Mutating a nanobody against a Pedobacter response regulator

The target, a response regulator from Pedobacter (possibly one domain of it): MKKNIYVVEDNDDIRELVHYLLESEGYEVEAFANVSDFEQKFELIKPDALVLDIMLPDGNGMDLCNKIKANASTENMPILLMSANTNALYINKKSTANDFISKPFDIDEFVQKVAKILA

The starting nanobody, numbered sequentially rather than by an antibody scheme: QVQLVESGGGLVQPGGSLRLSCAASGFTSSSNVMGWFRQDPGKEREFVAALNLNTGRTAYADSVKGRFTISRDNAKNTLYLQMNNPKPEDTAVYYCARAEYSTLDGGSKPRVYWGQGTQVTVSS

A model of the two together, with the target as the first chain:
Amino acid sequence: MKKNIYVVEDNDDIRELVHYLLESEGYEVEAFANVSDFEQKFELIKPDALVLDIMLPDGNGMDLCNKIKANASTENMPILLMSANTNALYINKKSTANDFISKPFDIDEFVQKVAKILA
Amino acid sequence: QVQLVESGGGLVQPGGSLRLSCAASGFTSSSNVMGWFRQDPGKEREFVAALNLNTGRTAYADSVKGRFTISRDNAKNTLYLQMNNPKPEDTAVYYCARAEYSTLDGGSKPRVYWGQGTQVTVSS
């Protein structure tokens, strides 16, 4: 049974690339350009994992991650954060996410991290 | 400059076979994913198969599993799609795609590159 991944990324080029990469690994993928559209779908149907950009036009992906992890029904949701900033120590200390990746990213590293959080 | 050129399309009988080729040129990265997508007129592009060039892992749409095989020729940067037992519903324009970072302006930009497509028609 295929795993389903939601992606939240406002940059059109990065969103297309991430969609392509994950689909090419055999995942079902739904990609959103903003928090509002993501939350509408997420309220109805939960994915197997999330890939969230931290900087979004209508919210902060780290705050969204923390909110999801704080809810008992979704606390075990695997989440990968994407950041334009490479401060790994800060992200690890402030974040409840399962992993993070800095943009620009190595394509193979991205796929490996997604597979890891789903394992 | 990067280029993807598909070939090998045409008319095929149900239960026959056809092999599509995608010649890739101008790419400078060895880390990439190549794949095949297909599209009927007026519909969205549909995933068919992909190959990770670094790990050798493959993925297939459920509709083609067991019938289509993706592979490559390492010597020529050519991706193949072997289409065995094609069905009328496999009729489409088939596109080759590759993910890479662009280095043309001295920086990395994530992009998906698409070929021009090759028509496959499975007679009904």

All structures and binding effects here are computed, so experiments might show something different.

1. Problem: What does S108A, in the binder's CDR3, do to the starting design? Solution: Predicted affinity rises. Neither serine nor alanine holds a steady contact with the target here, but binder N52 in CDR2 gains a hydrogen bond to target D108. The benefit may therefore be indirect, perhaps a change in how the loops settle. This candidate becomes the working design.

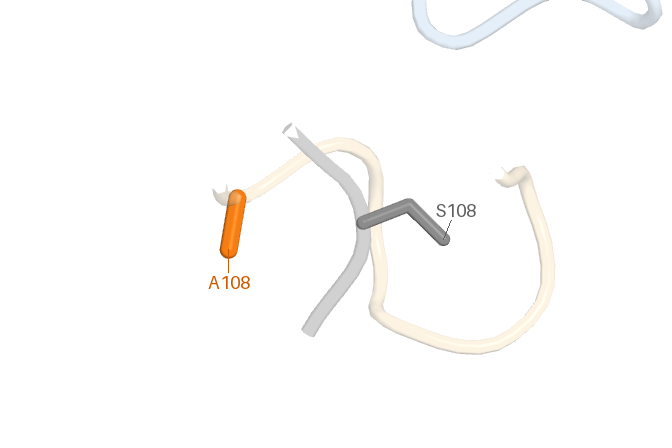
S108A is shown with no target residue near enough to draw, in the close-up colours of gray for the old side chain, orange for the new and blue for the target. Throughout, dashed lines are the polar contacts of just the one model drawn; a bond that most other predictions lack is treated as absent in the text.

2. Problem: How does the working design respond to P110D in CDR3? Solution: Predicted binding is much weaker. The proline lies against target D13, I14 and L17, whereas the aspartate candidate cannot be placed reliably. A negative charge probably suits neither the hydrophobic side chains nor the acidic D13, and the loop also loses proline's rigidity. P110 stays.

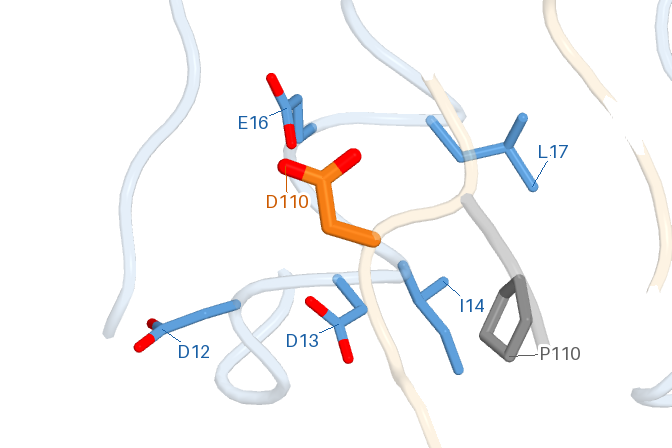
P110D is overlaid on the earlier design's pose, beside target D13, I14 and L17.

3. Problem: What if the same position takes an aromatic ring, with P110Y? Solution: Predicted affinity falls sharply. Again no dependable binding arrangement emerges to replace proline's fit against target D13, I14 and L17. Tyrosine is uncharged, so charge cannot account for both results, and proline's compact ring or its restraint on the backbone is the likelier requirement. The mutation is dropped.

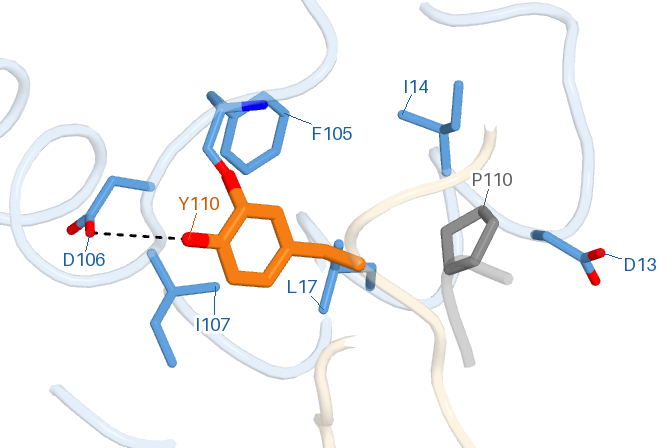
P110Y is shown with target D13, I14, L17 and F105.

4. Problem: What follows from T103S in CDR3? Solution: The candidate is predicted to bind more weakly. Threonine rests against target F105, while serine makes no lasting contact. The missing methyl group plausibly supplied a little nonpolar surface for the aromatic ring, and the working design keeps T103.

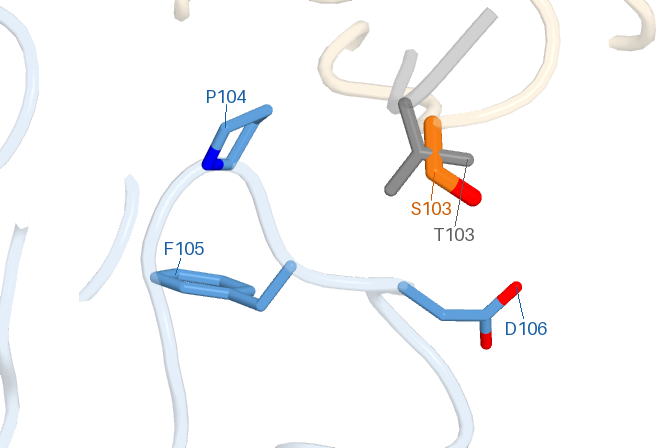
T103S appears next to target P104, F105 and D106.

5. Problem: How does A99G+L104R, both in CDR3, compare with the working design? Solution: Predicted affinity increases greatly. A99 sits against target Y20, and the glycine only grazes target L17, Y20 and I107. Binder position 104 has no steady target contact as either leucine or arginine. Glycine may let the loop settle closer, and arginine may suit an exposed position near an acidic target, but the contacts do not explain the gain and neither mutation is tested alone. Both enter the working design.

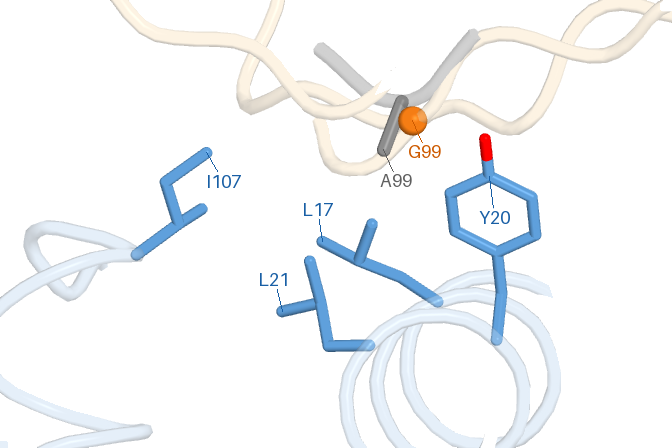
A99G is shown among target L17, Y20, L21 and I107.

6. Problem: What is the effect of A50V in CDR2? Solution: Predicted affinity decreases steeply. Alanine fits against target S24, yet the larger valine only brushes it. Binder G35 also loses its backbone hydrogen bond to target Y20, and binder A59 leaves target E25. The branched side chain seems to hold this face of the nanobody away from the target helix, so A50 is retained.

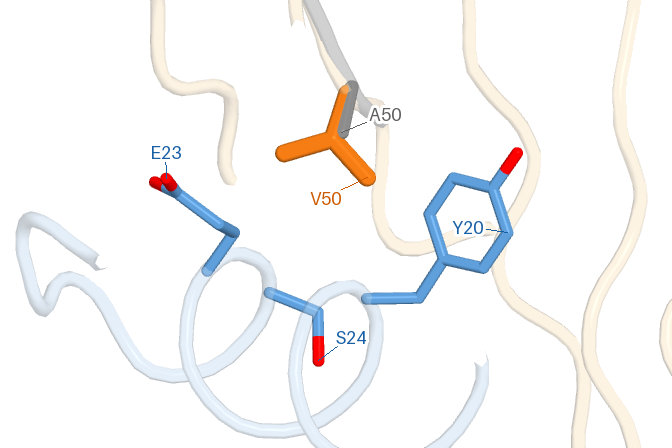
A50V is drawn near target Y20, E23 and S24, with the old binder overlaid on the new pose.

7. Problem: What happens with G35A+Y101H, in CDR1 and CDR3 respectively? Solution: Predicted binding is far weaker, and the candidate's placement is uncertain. In the working design, the G35 backbone hydrogen-bonds to target Y20, and Y101 covers target L17, P104 and F105. An added methyl could crowd Y20, and the smaller, more polar histidine could match the hydrophobic patch poorly. Either or both may be responsible, and neither is kept.

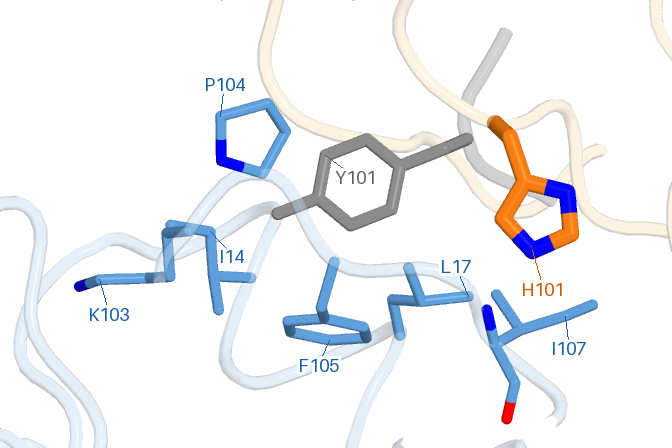
Y101H is superimposed on the earlier design's pose, with target L17, P104 and F105.

8. Problem: How does the binder fare with V33L+G99N, in CDR1 and CDR3? Solution: It is predicted to bind much more weakly. L33 preserves valine's backbone hydrogen bond to target Y20 and its contact with Y20 and L21, and also reaches S24. N99 leans on Y20, which glycine only skims. Elsewhere, however, the binder loses hydrogen bonds from G35 to target Y20 and from N54 to target D108, and its A108 parts from target P104. Extra bulk around Y20 may unseat these neighbours, though the two mutations' shares are unknown. The working design stands.

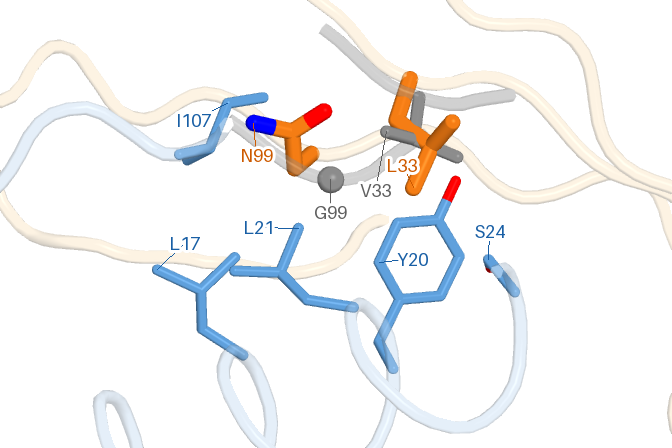
V33L+G99N is shown around target L17, Y20, L21 and S24.

9. Problem: What does reversing a CDR3 charge with E100K do? Solution: There is a large fall in predicted affinity. Glutamate has only a glancing contact with target L17, and lysine merely skims L17 and I107. Binder Y101 gains contact with target I107, but binder R111 loses its salt bridge to target D13, and binder A108 leaves target P104. E100 may help shape the loop, perhaps by balancing nearby positive charges, and it remains in place.

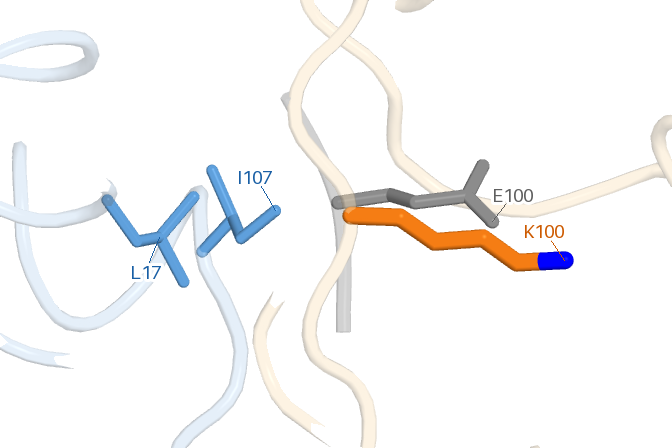
E100K is shown beside target L17 and I107.

10. Problem: What comes of A50V+P110Q, in CDR2 and CDR3? Solution: Predicted affinity falls a long way. The working design sets A50 against target S24 and P110 against target D13, I14 and L17, but this candidate has no trustworthy position on the target. A50V is already costly alone, so glutamine's own effect cannot be separated, although the result fits a preference for proline. The pair is discarded.

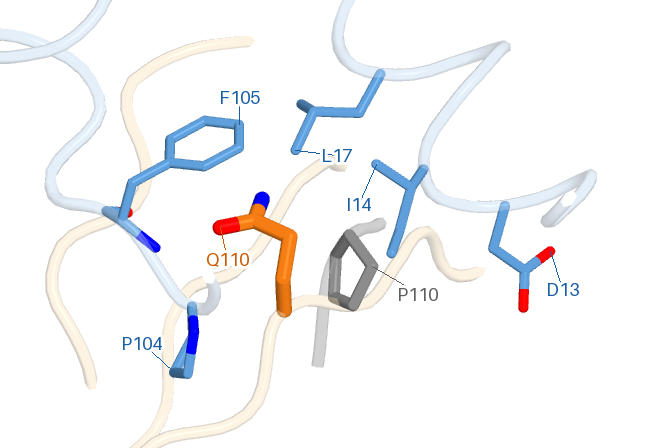
P110Q appears with target D13, I14, L17, P104 and F105.

11. Problem: Where does V33I+Y101I, in CDR1 and CDR3, leave the design? Solution: Predicted binding is considerably weaker. I33 touches target Y20 and S24, but lacks valine's backbone hydrogen bond to Y20 and its contact with L21. I101 meets target I107 instead of the L17, P104 and F105 that tyrosine covers. Binder A59 also slides from target E25 to S24. Both replacements are hydrophobic, which suggests that shape matters in at least one of these positions. Neither is carried forward.

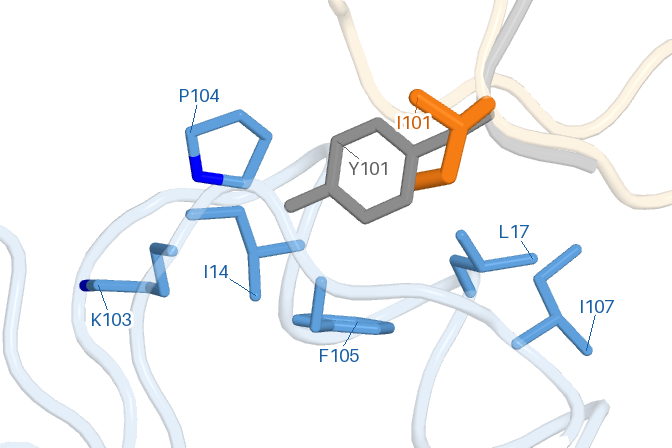
Y101I is drawn with target L17, P104, F105 and I107.

12. Problem: What is the result of R57L+Y101T, in CDR2 and CDR3? Solution: Predicted affinity decreases greatly, and the model cannot settle on a complex. Leucine has no charge to sustain R57's salt bridge with target E25. Threonine is probably too short to span target L17, P104 and F105 as tyrosine does. Either loss could matter, and the working design is unchanged.

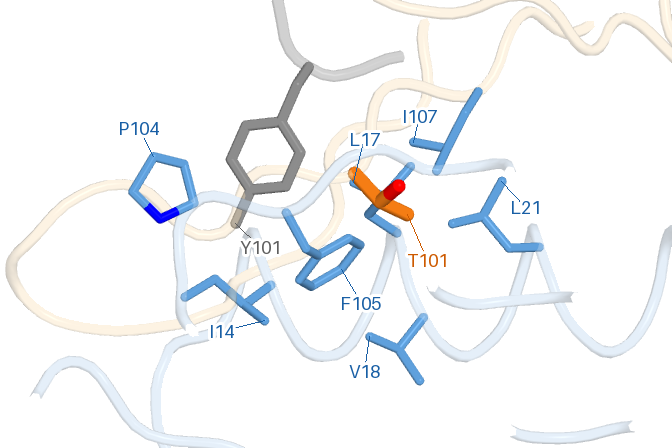
Y101T is overlaid on the earlier design's pose, near target L17, P104, F105 and I107.

13. Problem: What if glycine and tyrosine trade places in CDR3, with G99Y+Y101G? Solution: The candidate is predicted to bind far more weakly, and its docking is unresolved. The swap puts a large ring where glycine lightly touches target L17, Y20 and I107, and removes the ring covering target L17, P104 and F105. It plausibly crowds one site while emptying the other, and it is not adopted.

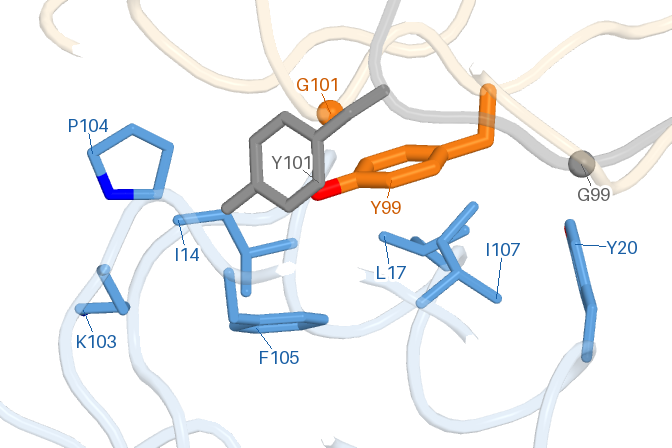
G99Y+Y101G is shown with target L17, Y20, P104, F105 and I107.

14. Problem: What does Y101F, which removes only a hydroxyl from CDR3, do? Solution: Predicted affinity falls substantially. Phenylalanine meets the same target residues as tyrosine, L17, P104 and F105, so the contacts leave the result unexplained. The hydroxyl may help position the ring or support the loop, although no hydrogen bond from it to the target is seen. Y101 stays.

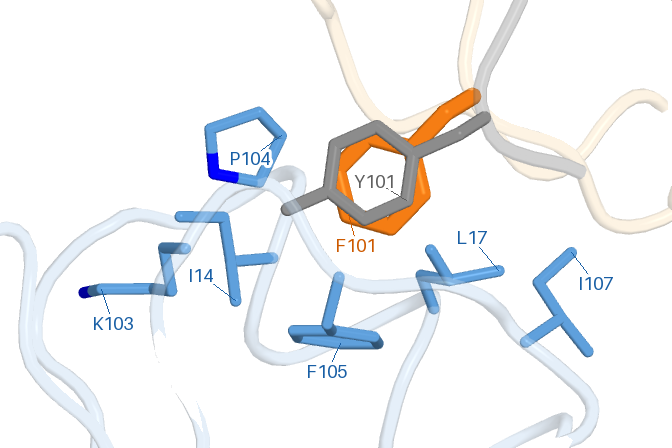
Y101F is shown alongside target L17, P104 and F105.

15. Problem: How does G35S in CDR1 affect the working design? Solution: Predicted binding becomes much weaker. Glycine offers a backbone hydrogen bond to target Y20, while the serine candidate finds no convincing way to sit on the target. As with the candidate containing G35A, even a small side chain may take up room that Y20 needs. Glycine is retained.

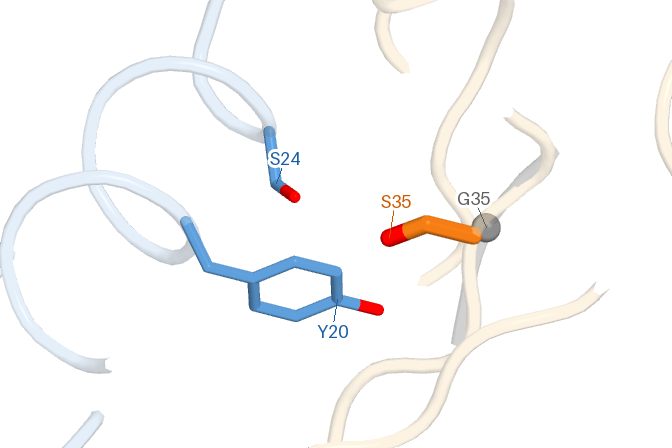
G35S is laid over the earlier design's pose, next to target Y20 and S24.

16. Problem: What happens with G99M in CDR3? Solution: A steep decrease in predicted affinity follows. Methionine presses against target L17, which glycine only grazes, but the binder shifts. Binder V33 and G35 lose their backbone hydrogen bonds to target Y20, and V33 no longer rests against it. Together with the candidates carrying alanine, asparagine or tyrosine here, this suggests that position 99 serves best by leaving space. G99 remains.

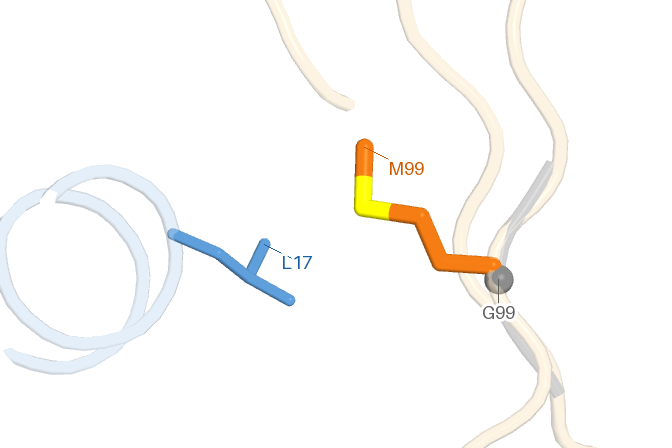
G99M is shown by target L17, with the old binder superimposed on the new pose.

17. Problem: How does N54R+P110W, in CDR2 and CDR3, perform? Solution: Predicted affinity is far lower, and no reliable complex forms in the model. N54 hydrogen-bonds to target D108 in the working design, and arginine, though opposite in charge to aspartate, may be too long to take its place. Tryptophan is much bulkier than the proline beside target D13, I14 and L17. The effects cannot be separated, and neither mutation is kept.

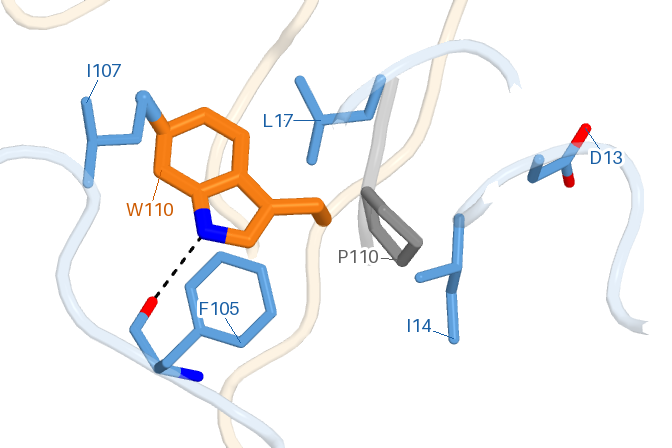
P110W is drawn with target D13, I14, L17, F105 and I107.

The best design overall is candidate 5, which carries A99G+L104R+S108A. It is predicted to bind much more tightly than the starting nanobody, and its interface is modelled with confidence.

Its sequence: QVQLVESGGGLVQPGGSLRLSCAASGFTSSSNVMGWFRQDPGKEREFVAALNLNTGRTAYADSVKGRFTISRDNAKNTLYLQMNNPKPEDTAVYYCARGEYSTRDGGAKPRVYWGQGTQVTVSS

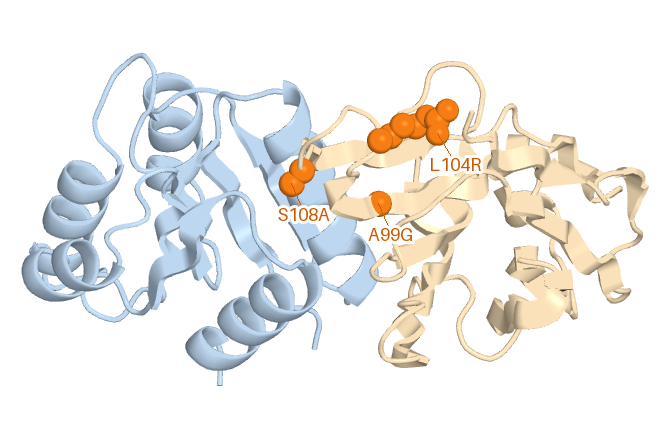
The final complex has the target in pale blue, the binder in pale orange and the side chains that differ from the start as orange spheres.

The predictions favor a binder that makes room for target Y20. Binder V33, G35 and A97 hydrogen-bond to it through their backbones, and V33, F37, A97 and V112 surround it with nonpolar surface. Glycine is favored at binder positions 35 and 99, and alanine at 50, where it joins framework F47 against target S24.

The target's hydrophobic patch around I14, L17, P104 and F105 appears to want particular shapes: proline at binder position 110 and tyrosine, hydroxyl included, at 101. Binder A108 adds a small contact with target P104, and threonine is preferred to serine at binder position 103.

Acidic target residues take polar partners in the predicted complex. Binder N52 and N54 hydrogen-bond to D108, binder R57 and R111 form salt bridges with E25 and D13 respectively, and framework W114 hydrogen-bonds to E16, though none of these partners is mutated alone. The predictions argue against added bulk near target Y20 and S24, against replacing binder P110 or Y101, and against turning binder E100 into lysine, however inviting the target's negative charge may look.